The target was bacterial ribosomal RNA large subunit methyltransferase E.

Target sequence: MKQYRDYYFRKAKQENYPARSVYKLQEMDKAHRLLRAGQKVLDLGACPGSWTLYAAERVGPGGWVLGIDLNVPDTVFPEQVTFLQADIFARPPEFLERAEFLAPFDVVMSDMAPKTTGSRFTDQARSIQLVEAAFAVAGEWLAAGGTFIAKVFEGPDVRPFVQSIRPHFTKVSMVKPHSSRAESKEIFILGTGFAPPEPE

Starting minibinder sequence: QLLKRAKKYYKLKEELMKQGPAAYVEFLKSLTPIQVVDFFKARAKLSGFKLSDEDAIKRYAFILGAEKQYKKYLKEYKELKKQ

In silico complex, binder last:
Amino acid sequence: MKQYRDYYFRKAKQENYPARSVYKLQEMDKAHRLLRAGQKVLDLGACPGSWTLYAAERVGPGGWVLGIDLNVPDTVFPEQVTFLQADIFARPPEFLERAEFLAPFDVVMSDMAPKTTGSRFTDQARSIQLVEAAFAVAGEWLAAGGTFIAKVFEGPDVRPFVQSIRPHFTKVSMVKPHSSRAESKEIFILGTGFAPPEPE
Amino acid sequence: QLLKRAKKYYKLKEELMKQGPAAYVEFLKSLTPIQVVDFFKARAKLSGFKLSDEDAIKRYAFILGAEKQYKKYLKEYKELKKQ
Repeated sequence: MKQYRDYYFRKAKQENYPARSVYKLQEMDKAHRLLRAGQKVLDLGACPGSWTLYAAERVGPGGWVLGIDLNVPDTVFPEQVTFLQADIFARPPEFLERAEFLAPFDVVMSDMAPKTTGSRFTDQARSIQLVEAAFAVAGEWLAAGGTFIAKVFEGPDVRPFVQSIRPHFTKVSMVKPHSSRAESKEIFILGTGFAPPEPE
Repeated sequence: QLLKRAKKYYKLKEELMKQGPAAYVEFLKSLTPIQVVDFFKARAKLSGFKLSDEDAIKRYAFILGAEKQYKKYLKEYKELKKQ
């Protein structure tokens, strides 16, 4: 007999999320009230699914979470979650169909990071490319008043990026959670109060 | 009344999910569009959230991975509502 994908068995283990990055999101959510019941959430680069699970718990049975990653997680998700294996950069039809189905999203979040190459310059450049791609998705699908959250590696392109998106939000912040290690190069960009382009 | 039905539906969903996601999906597939709307709206109300008829059908399509069929399901529901 297998302990096959029992959601409630896995929920009892929630303190052992697949990745510790969830505590960074939890900290930011507590400080900035990022997630609420009933919200629609898009989770980019979602494997192994820790942010997806946390968002699902916060939005509850009345909310919606769409996760997307190149990889398939082992994580068992509650019914408010759909998880796609796809390349977000390729804008695959199955993603577009599901995004249009749920749109607009209240939160677009990304914990994407490049594979490190040993070159700080290359890794920083790749990190900002991922954030730019995540924001392009947010610009297309995020609701008025919505929230954008993205991980990025510190580097010279971060400030220009933040300045470029500032007109689209009531507030844009750069956040280093306490749960991040002091030597970590990661920071988070947080945009709240999204103002989409006038449709007419 | 509605609260009793909502609690029964919540327990049923939990029991089916313990057997696995496939058991829950098979149960959902057995429902008529009217039953689908009732099932999801009642459970949402238990959580303090008001779910529209359209969103109940959306939730059904979302769980089944059948988003392409949403408009078909909604049309079927609307026809049944007309009697």

Every structure here was computed, and every binding outcome was predicted from the modeled interface rather than measured.

## Mutant 1: F49V/A61W/K68R

In the starting binder, loop residue F49 lay against target G38 and G62, A61 in helix 4 grazed target F101, and K68 in helix 5 rested on target E97. With F49V/A61W/K68R, predicted binding improved, and this mutant became the baseline.

V49 kept both glycine contacts and added target A37, while R68 formed a salt bridge with E97. W61 still only grazed F101, and binder F62 lost its contact with that ring. A compact valine may have suited the target's loops, but this comparison could not assign credit to any one change.

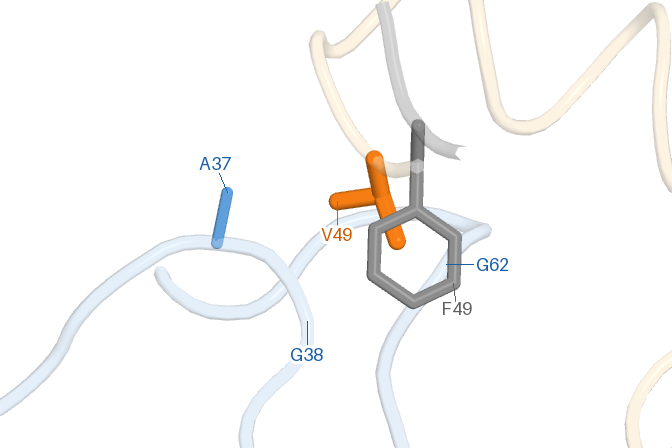
F49V beside target A37, G38 and G62, with the old side chain in gray, the new one in orange and target residues in blue. Each close-up shows one of several predicted models, with close polar atoms joined by dashes; a bond that most other predictions lack is treated as absent in the text.

## Mutant 2: P21I/I63V/G65V

Binder I63 in helix 4 leaned on target E79, loop residue G65 brushed target R98, and P21 in helix 2 had no lasting contact. P21I/I63V/G65V seemed to leave predicted affinity far lower than the baseline's.

The mutant could not be placed reliably on the target. Shortening I63 may have removed useful packing, or valine may have strained a loop that relied on glycine's flexibility.

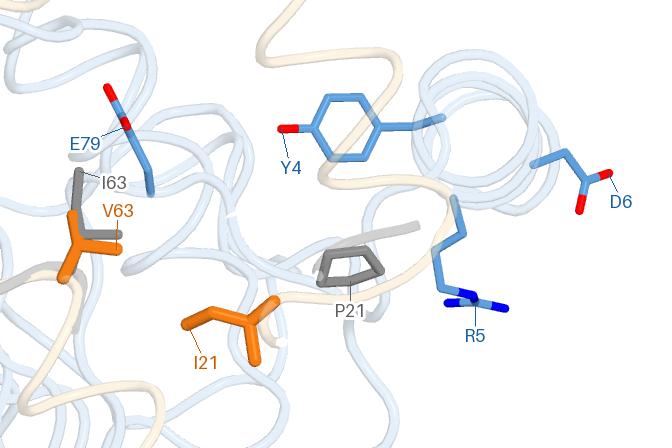
I63V and P21I, shown with target Y4, R5, D6 and E79.

## Mutant 3: V25I/K58Y/W61R

In binder helix 4, K58 lay against target F101 and hydrogen-bonded to its backbone, close to the like charge of target K40. Binder W61 skimmed F101, and V25 in helix 2 had no regular partner. If tested, V25I/K58Y/W61R was expected to come out far behind the baseline.

No dependable complex emerged. Loss of the lysine's backbone bond was a plausible cause, although the accompanying changes could have contributed.

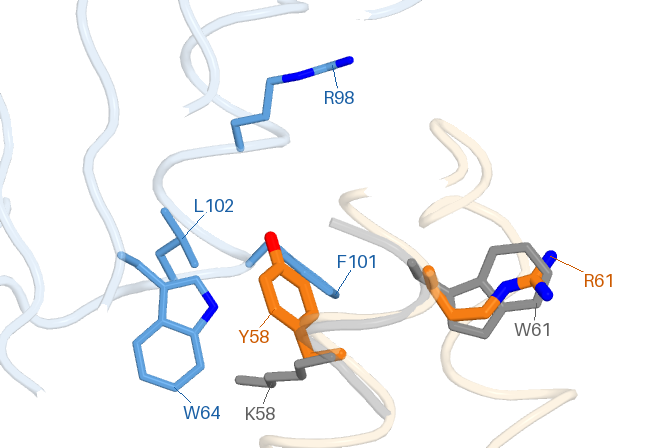
K58Y and W61R laid onto the earlier design's pose, with target W64, R98, F101 and L102.

## Mutant 4: E14I/K58I/G65W

Binder K58, the partner of target F101, was changed along with G65, at the edge of target R98, and E14, a helix 1 residue without steady contact. With E14I/K58I/G65W in place, computed binding fell sharply.

The binding arrangement was uncertain. Isoleucine removed a positive charge near target K40 but also the side chain's hydrogen bond donor, perhaps a poor trade. Tryptophan could also have crowded the loop.

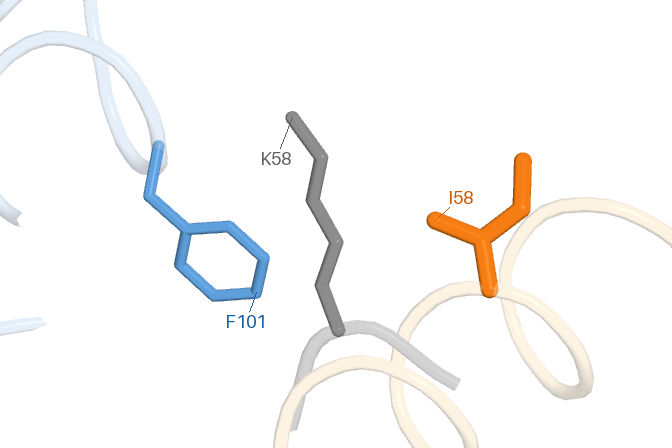
K58I laid onto the earlier design's pose, beside target F101.

## Mutant 5: F62H

Binder F62 in helix 4 nestled among target W64, Q80, V81, T82 and L102. With F62H in place, the modeled binder appeared to underperform the baseline.

H62 touched target W64, T82 and F101 and hydrogen-bonded to T82, but gave up Q80, V81 and L102. Elsewhere, binder M17 reached target Y4, binder R59 engaged target G62, and binder K58 no longer sat near target K40. These gains apparently did not repay the loss of a larger, nonpolar ring on a mostly hydrophobic patch.

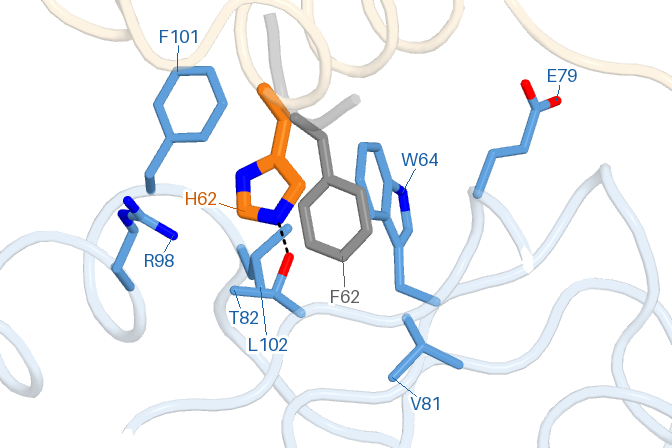
F62H among target W64, E79, V81, T82, R98, F101 and L102.

## Mutant 6: Y70E

Binder Y70 in helix 5 rested against target F101. The prediction flagged Y70E as probably far looser than the baseline.

No trustworthy pose was found. Glutamate likely failed to replace the broad aromatic surface that tyrosine had offered F101, while bringing a charge to a nonpolar contact.

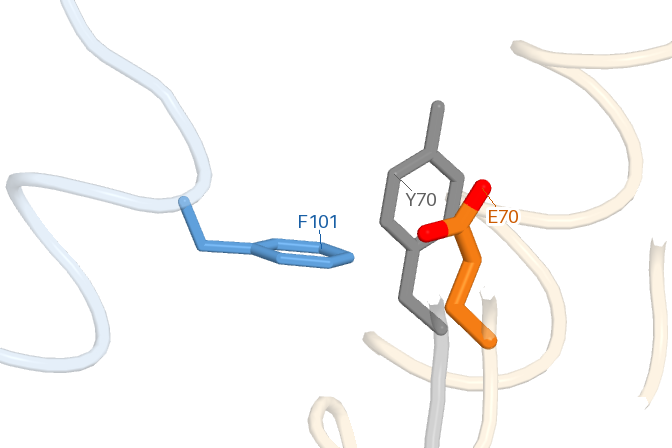
Y70E beside target F101.

## Mutant 7: K58N

Binder K58, which met target F101 through both packing and a backbone hydrogen bond, was now changed alone. With K58N, predicted binding weakened greatly.

The complex could not be modeled with confidence. Asparagine could still donate hydrogen bonds but was probably too short to reach the same partner. Together with the tyrosine and isoleucine mutants, this suggested a need for lysine's long, flexible chain and terminal donor, despite the nearby target K40.

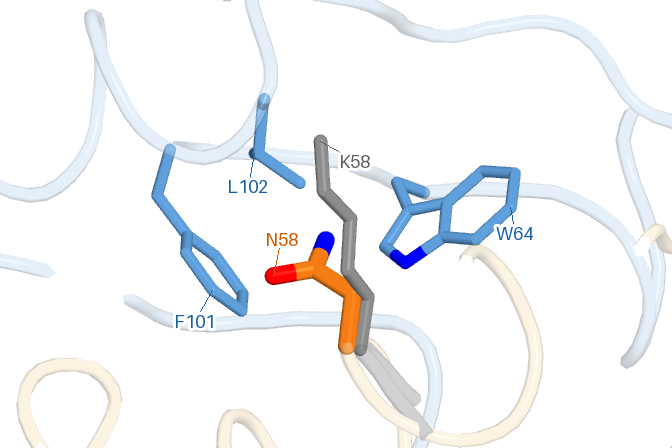
K58N laid onto the earlier design's pose, with target W64, F101 and L102.

## Mutant 8: E14R

Binder E14 in helix 1 had no persistent contact with the target. The charge reversal E14R seemed to leave computed affinity lower.

R14 found no partner either. The only contact difference was that binder K58 no longer lay close to target K40, which did not explain the decline.

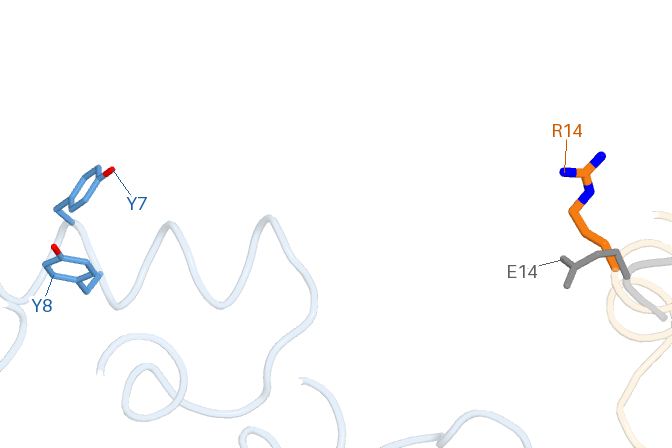
E14R, shown with target Y7 and Y8.

## Mutant 9: F62K

Binder F62 occupied the patch around target W64, V81 and L102. Put to a test, F62K was expected to finish far behind the baseline.

No convincing placement remained. Burying a charged amine there would likely have cost more than burying histidine, consistent with the milder setback of F62H.

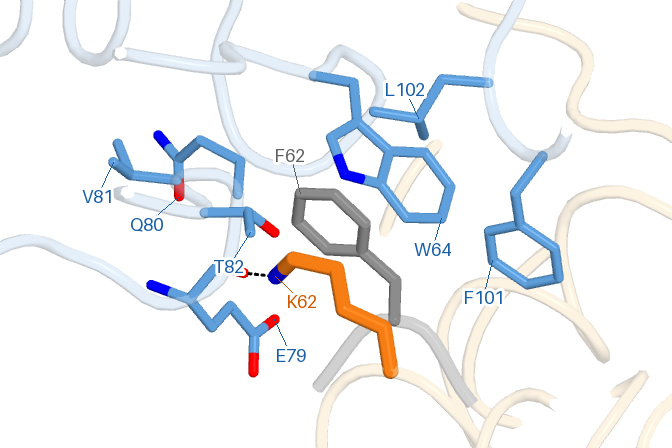
F62K among target W64, E79, Q80, V81, T82, F101 and L102.

## Mutant 10: R43H

Binder R43 in helix 3 formed a salt bridge with target E79. With R43H in place, predicted binding stayed about level, and the baseline kept its arginine.

H43 merely brushed target P61. However, binder K13 took up a salt bridge with E79, and binder R59 added packing and a backbone hydrogen bond at target G62. These substitute contacts may have offset the loss.

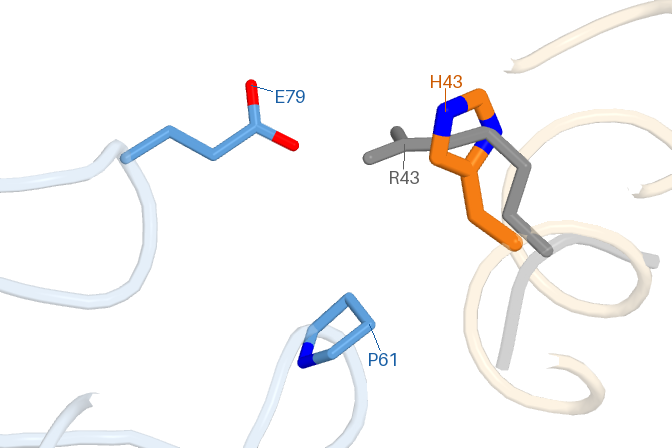
R43H near target P61 and E79.

## Mutant 11: R68K

Binder R68 was salt-bridged to target E97, and R68K restored the starting residue. With the lysine back, the binder was predicted to outbind the baseline, and the change was carried forward.

K68 made only glancing contact with E97, while binder Y24 gained packing against target E79. The salt bridge was apparently dispensable. The reversal also implied that the first mutant's gain had come from F49V, A61W or both.

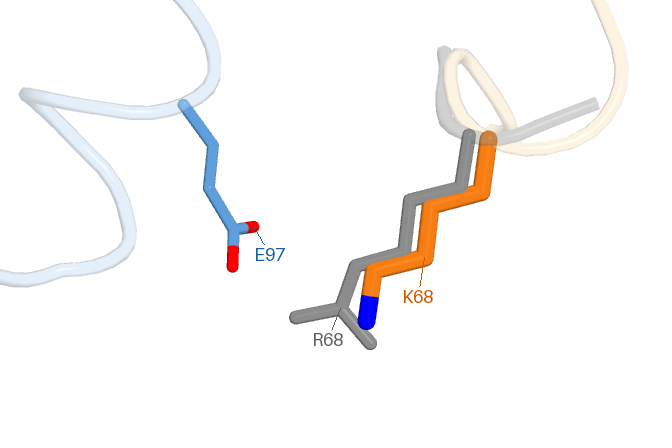
R68K beside target E97.

## Mutant 12: I63N

Binder I63 in helix 4 lay against target E79. I63N was flagged in the modeling as probably much looser than the new baseline.

The mutant had no reliable bound position. Although E79 was charged, the useful contact was probably with its nonpolar portion, which a smaller, polar asparagine would cover poorly. The earlier mutant containing the shorter V63 fitted this reading.

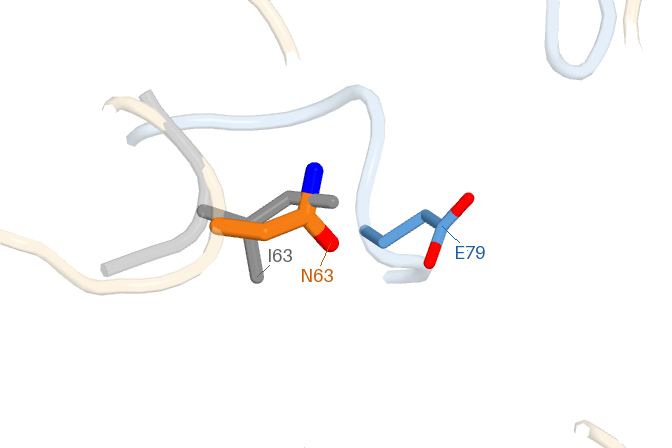
I63N laid onto the earlier design's pose, beside target E79.

## Mutant 13: R59K

Binder R59 in helix 4 hydrogen-bonded to the backbone of target P61 and G63 and lay along target W64. With R59K, predicted binding improved greatly, and this mutant became the baseline.

K59 kept the same partners, so the contacts alone did not explain the gain. Its compact amine may have fitted among the loop's carbonyl groups better than arginine's wide, flat guanidinium.

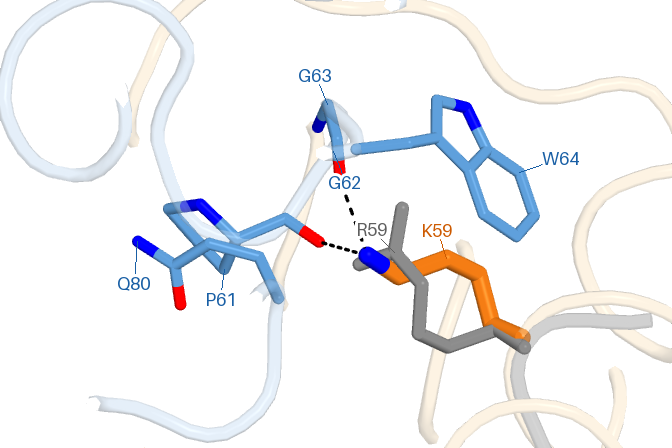
R59K with target P61, G62, G63, W64 and Q80.

## Mutant 14: Y24Q/R43K/F62L

Binder Y24 in helix 2 hydrogen-bonded to target E79, binder R43 paired with the same glutamate, and binder F62 filled the hydrophobic patch. Y24Q/R43K/F62L seemed to leave modeled affinity far lower.

The binder shifted, its S47 meeting target P61 and its L51 leaving target G62. K43 preserved the salt bridge, but Q24 lost contact. L62 touched target W64, F101 and L102 without reaching Q80, V81 or T82. Either lost aromatic ring could have mattered.

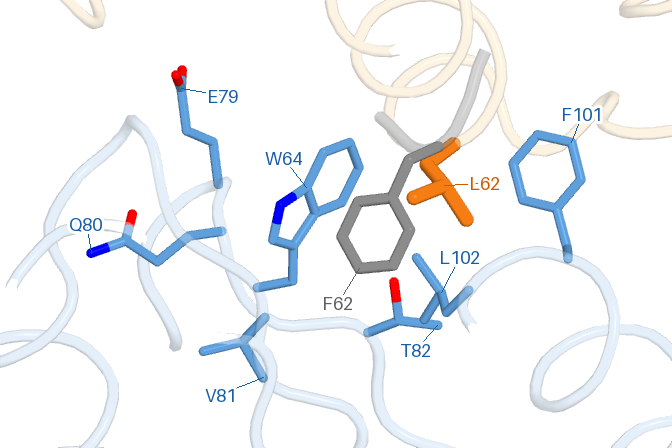
F62L among target W64, E79, Q80, V81, T82, F101 and L102.

## Mutant 15: V49L/L51G/Y70L

In the binder's loop, V49 covered target A37, G38 and G62, and L51 also met G62. Binder Y70 adjoined target F101. If tested, V49L/L51G/Y70L was expected to trail the baseline by a wide margin.

No credible complex was obtained. Glycine may have loosened the loop, or leucine may have fitted poorly at position 49 or 70, but these effects could not be separated.

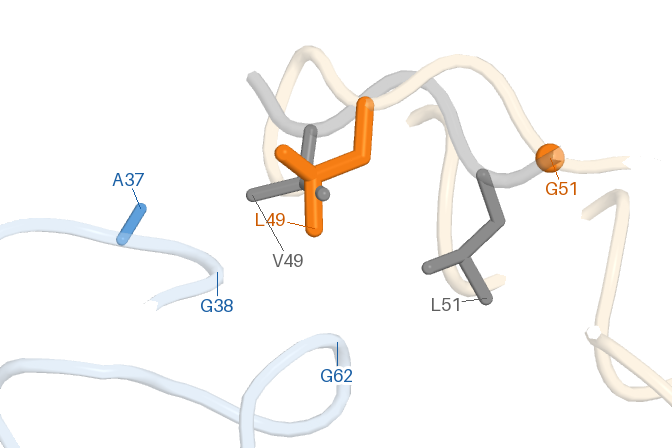
V49L and L51G near target A37, G38 and G62.

## Mutant 16: K58N/F62Q/K68N

In this baseline, binder K58 contacted target W64 and F101, binder F62 sat in the neighboring patch, and binder K68 rested on target E97. With K58N/F62Q/K68N in place, predicted binding fell steeply.

The pose was unresolved. K58N alone had been very costly on an earlier baseline, and a polar glutamine at position 62 probably compounded the damage. The part played by K68N was unknown.

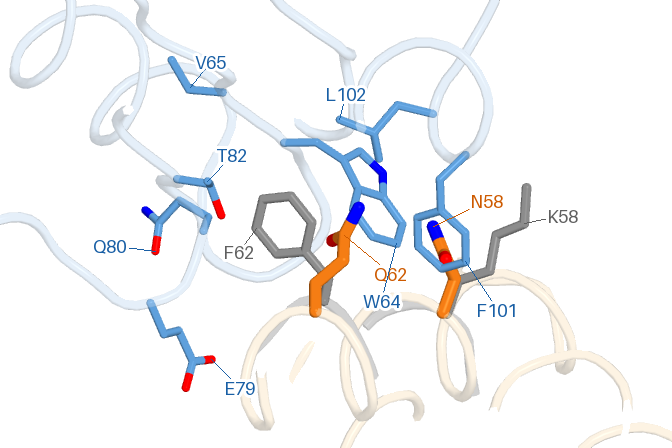
F62Q and K58N laid onto the earlier design's pose, with target W64, V65, E79, Q80, T82, F101 and L102.

## Mutant 17: T32S

Binder T32 sat in a loop without steady target contact. With T32S in place, the binder appeared to roughly match the baseline in predicted binding, and the change was not kept.

S32 also stayed clear of the target, so the lost methyl group presumably mattered little.

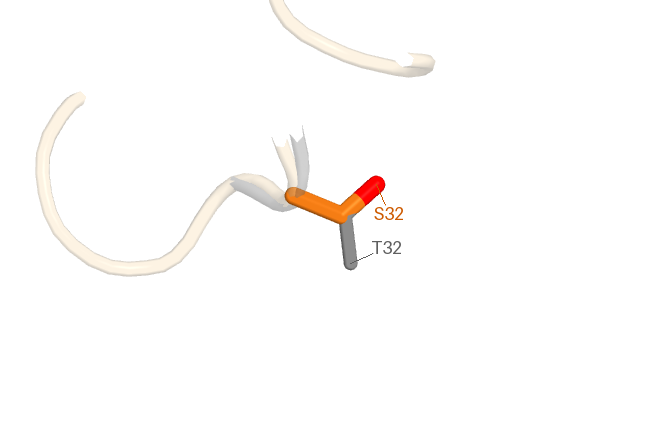
T32S with the old binder laid onto the new pose and no target residue close enough to draw.

## What the target favored

The best design was mutant 13, which differed from the start by F49V/R59K/A61W. It was predicted to bind far better than the starting binder, through a confidently modeled interface.

Final sequence: QLLKRAKKYYKLKEELMKQGPAAYVEFLKSLTPIQVVDFFKARAKLSGVKLSDEDAIKKYWFILGAEKQYKKYLKEYKELKKQ

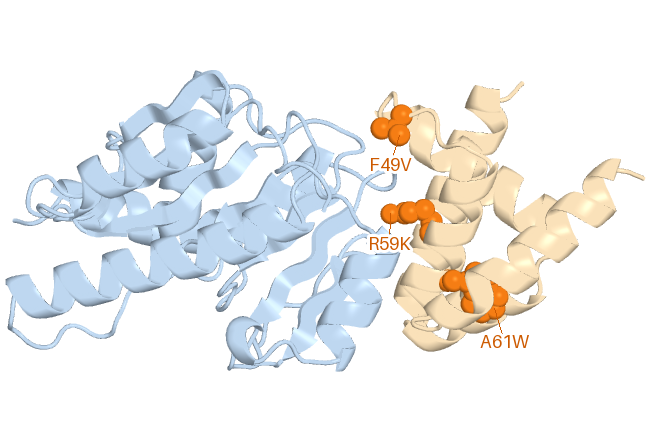
The final complex, with the target in pale blue, the binder in pale orange and side chains that differ from the start as orange spheres.

The predictions favored an interface carried by binder helix 4. Position 62 preferred phenylalanine against target W64, V81 and L102, and position 63 a nonpolar isoleucine against target E79. Lysines were favored at 58 and 59, where they lay along target W64 and donated hydrogen bonds to the target backbone, K58 at F101 and K59 at P61 and G63.

Around this core, the predictions favored keeping the aromatic binder Y70 on target F101. Binder V49 and W61 were supported only as a pair, with valine making the clearer contacts. Binder Y24 and L51 also touched the target but were never changed alone. Individual salt bridges seemed less important, since position 43 tolerated histidine when another residue paired with target E79, and position 68 preferred lysine to a bridging arginine.

The predictions argued against shortening binder K58, placing polar or charged groups at 62, making 63 polar or making 70 acidic. They also disfavored E14R, although that position had no steady contact with the target.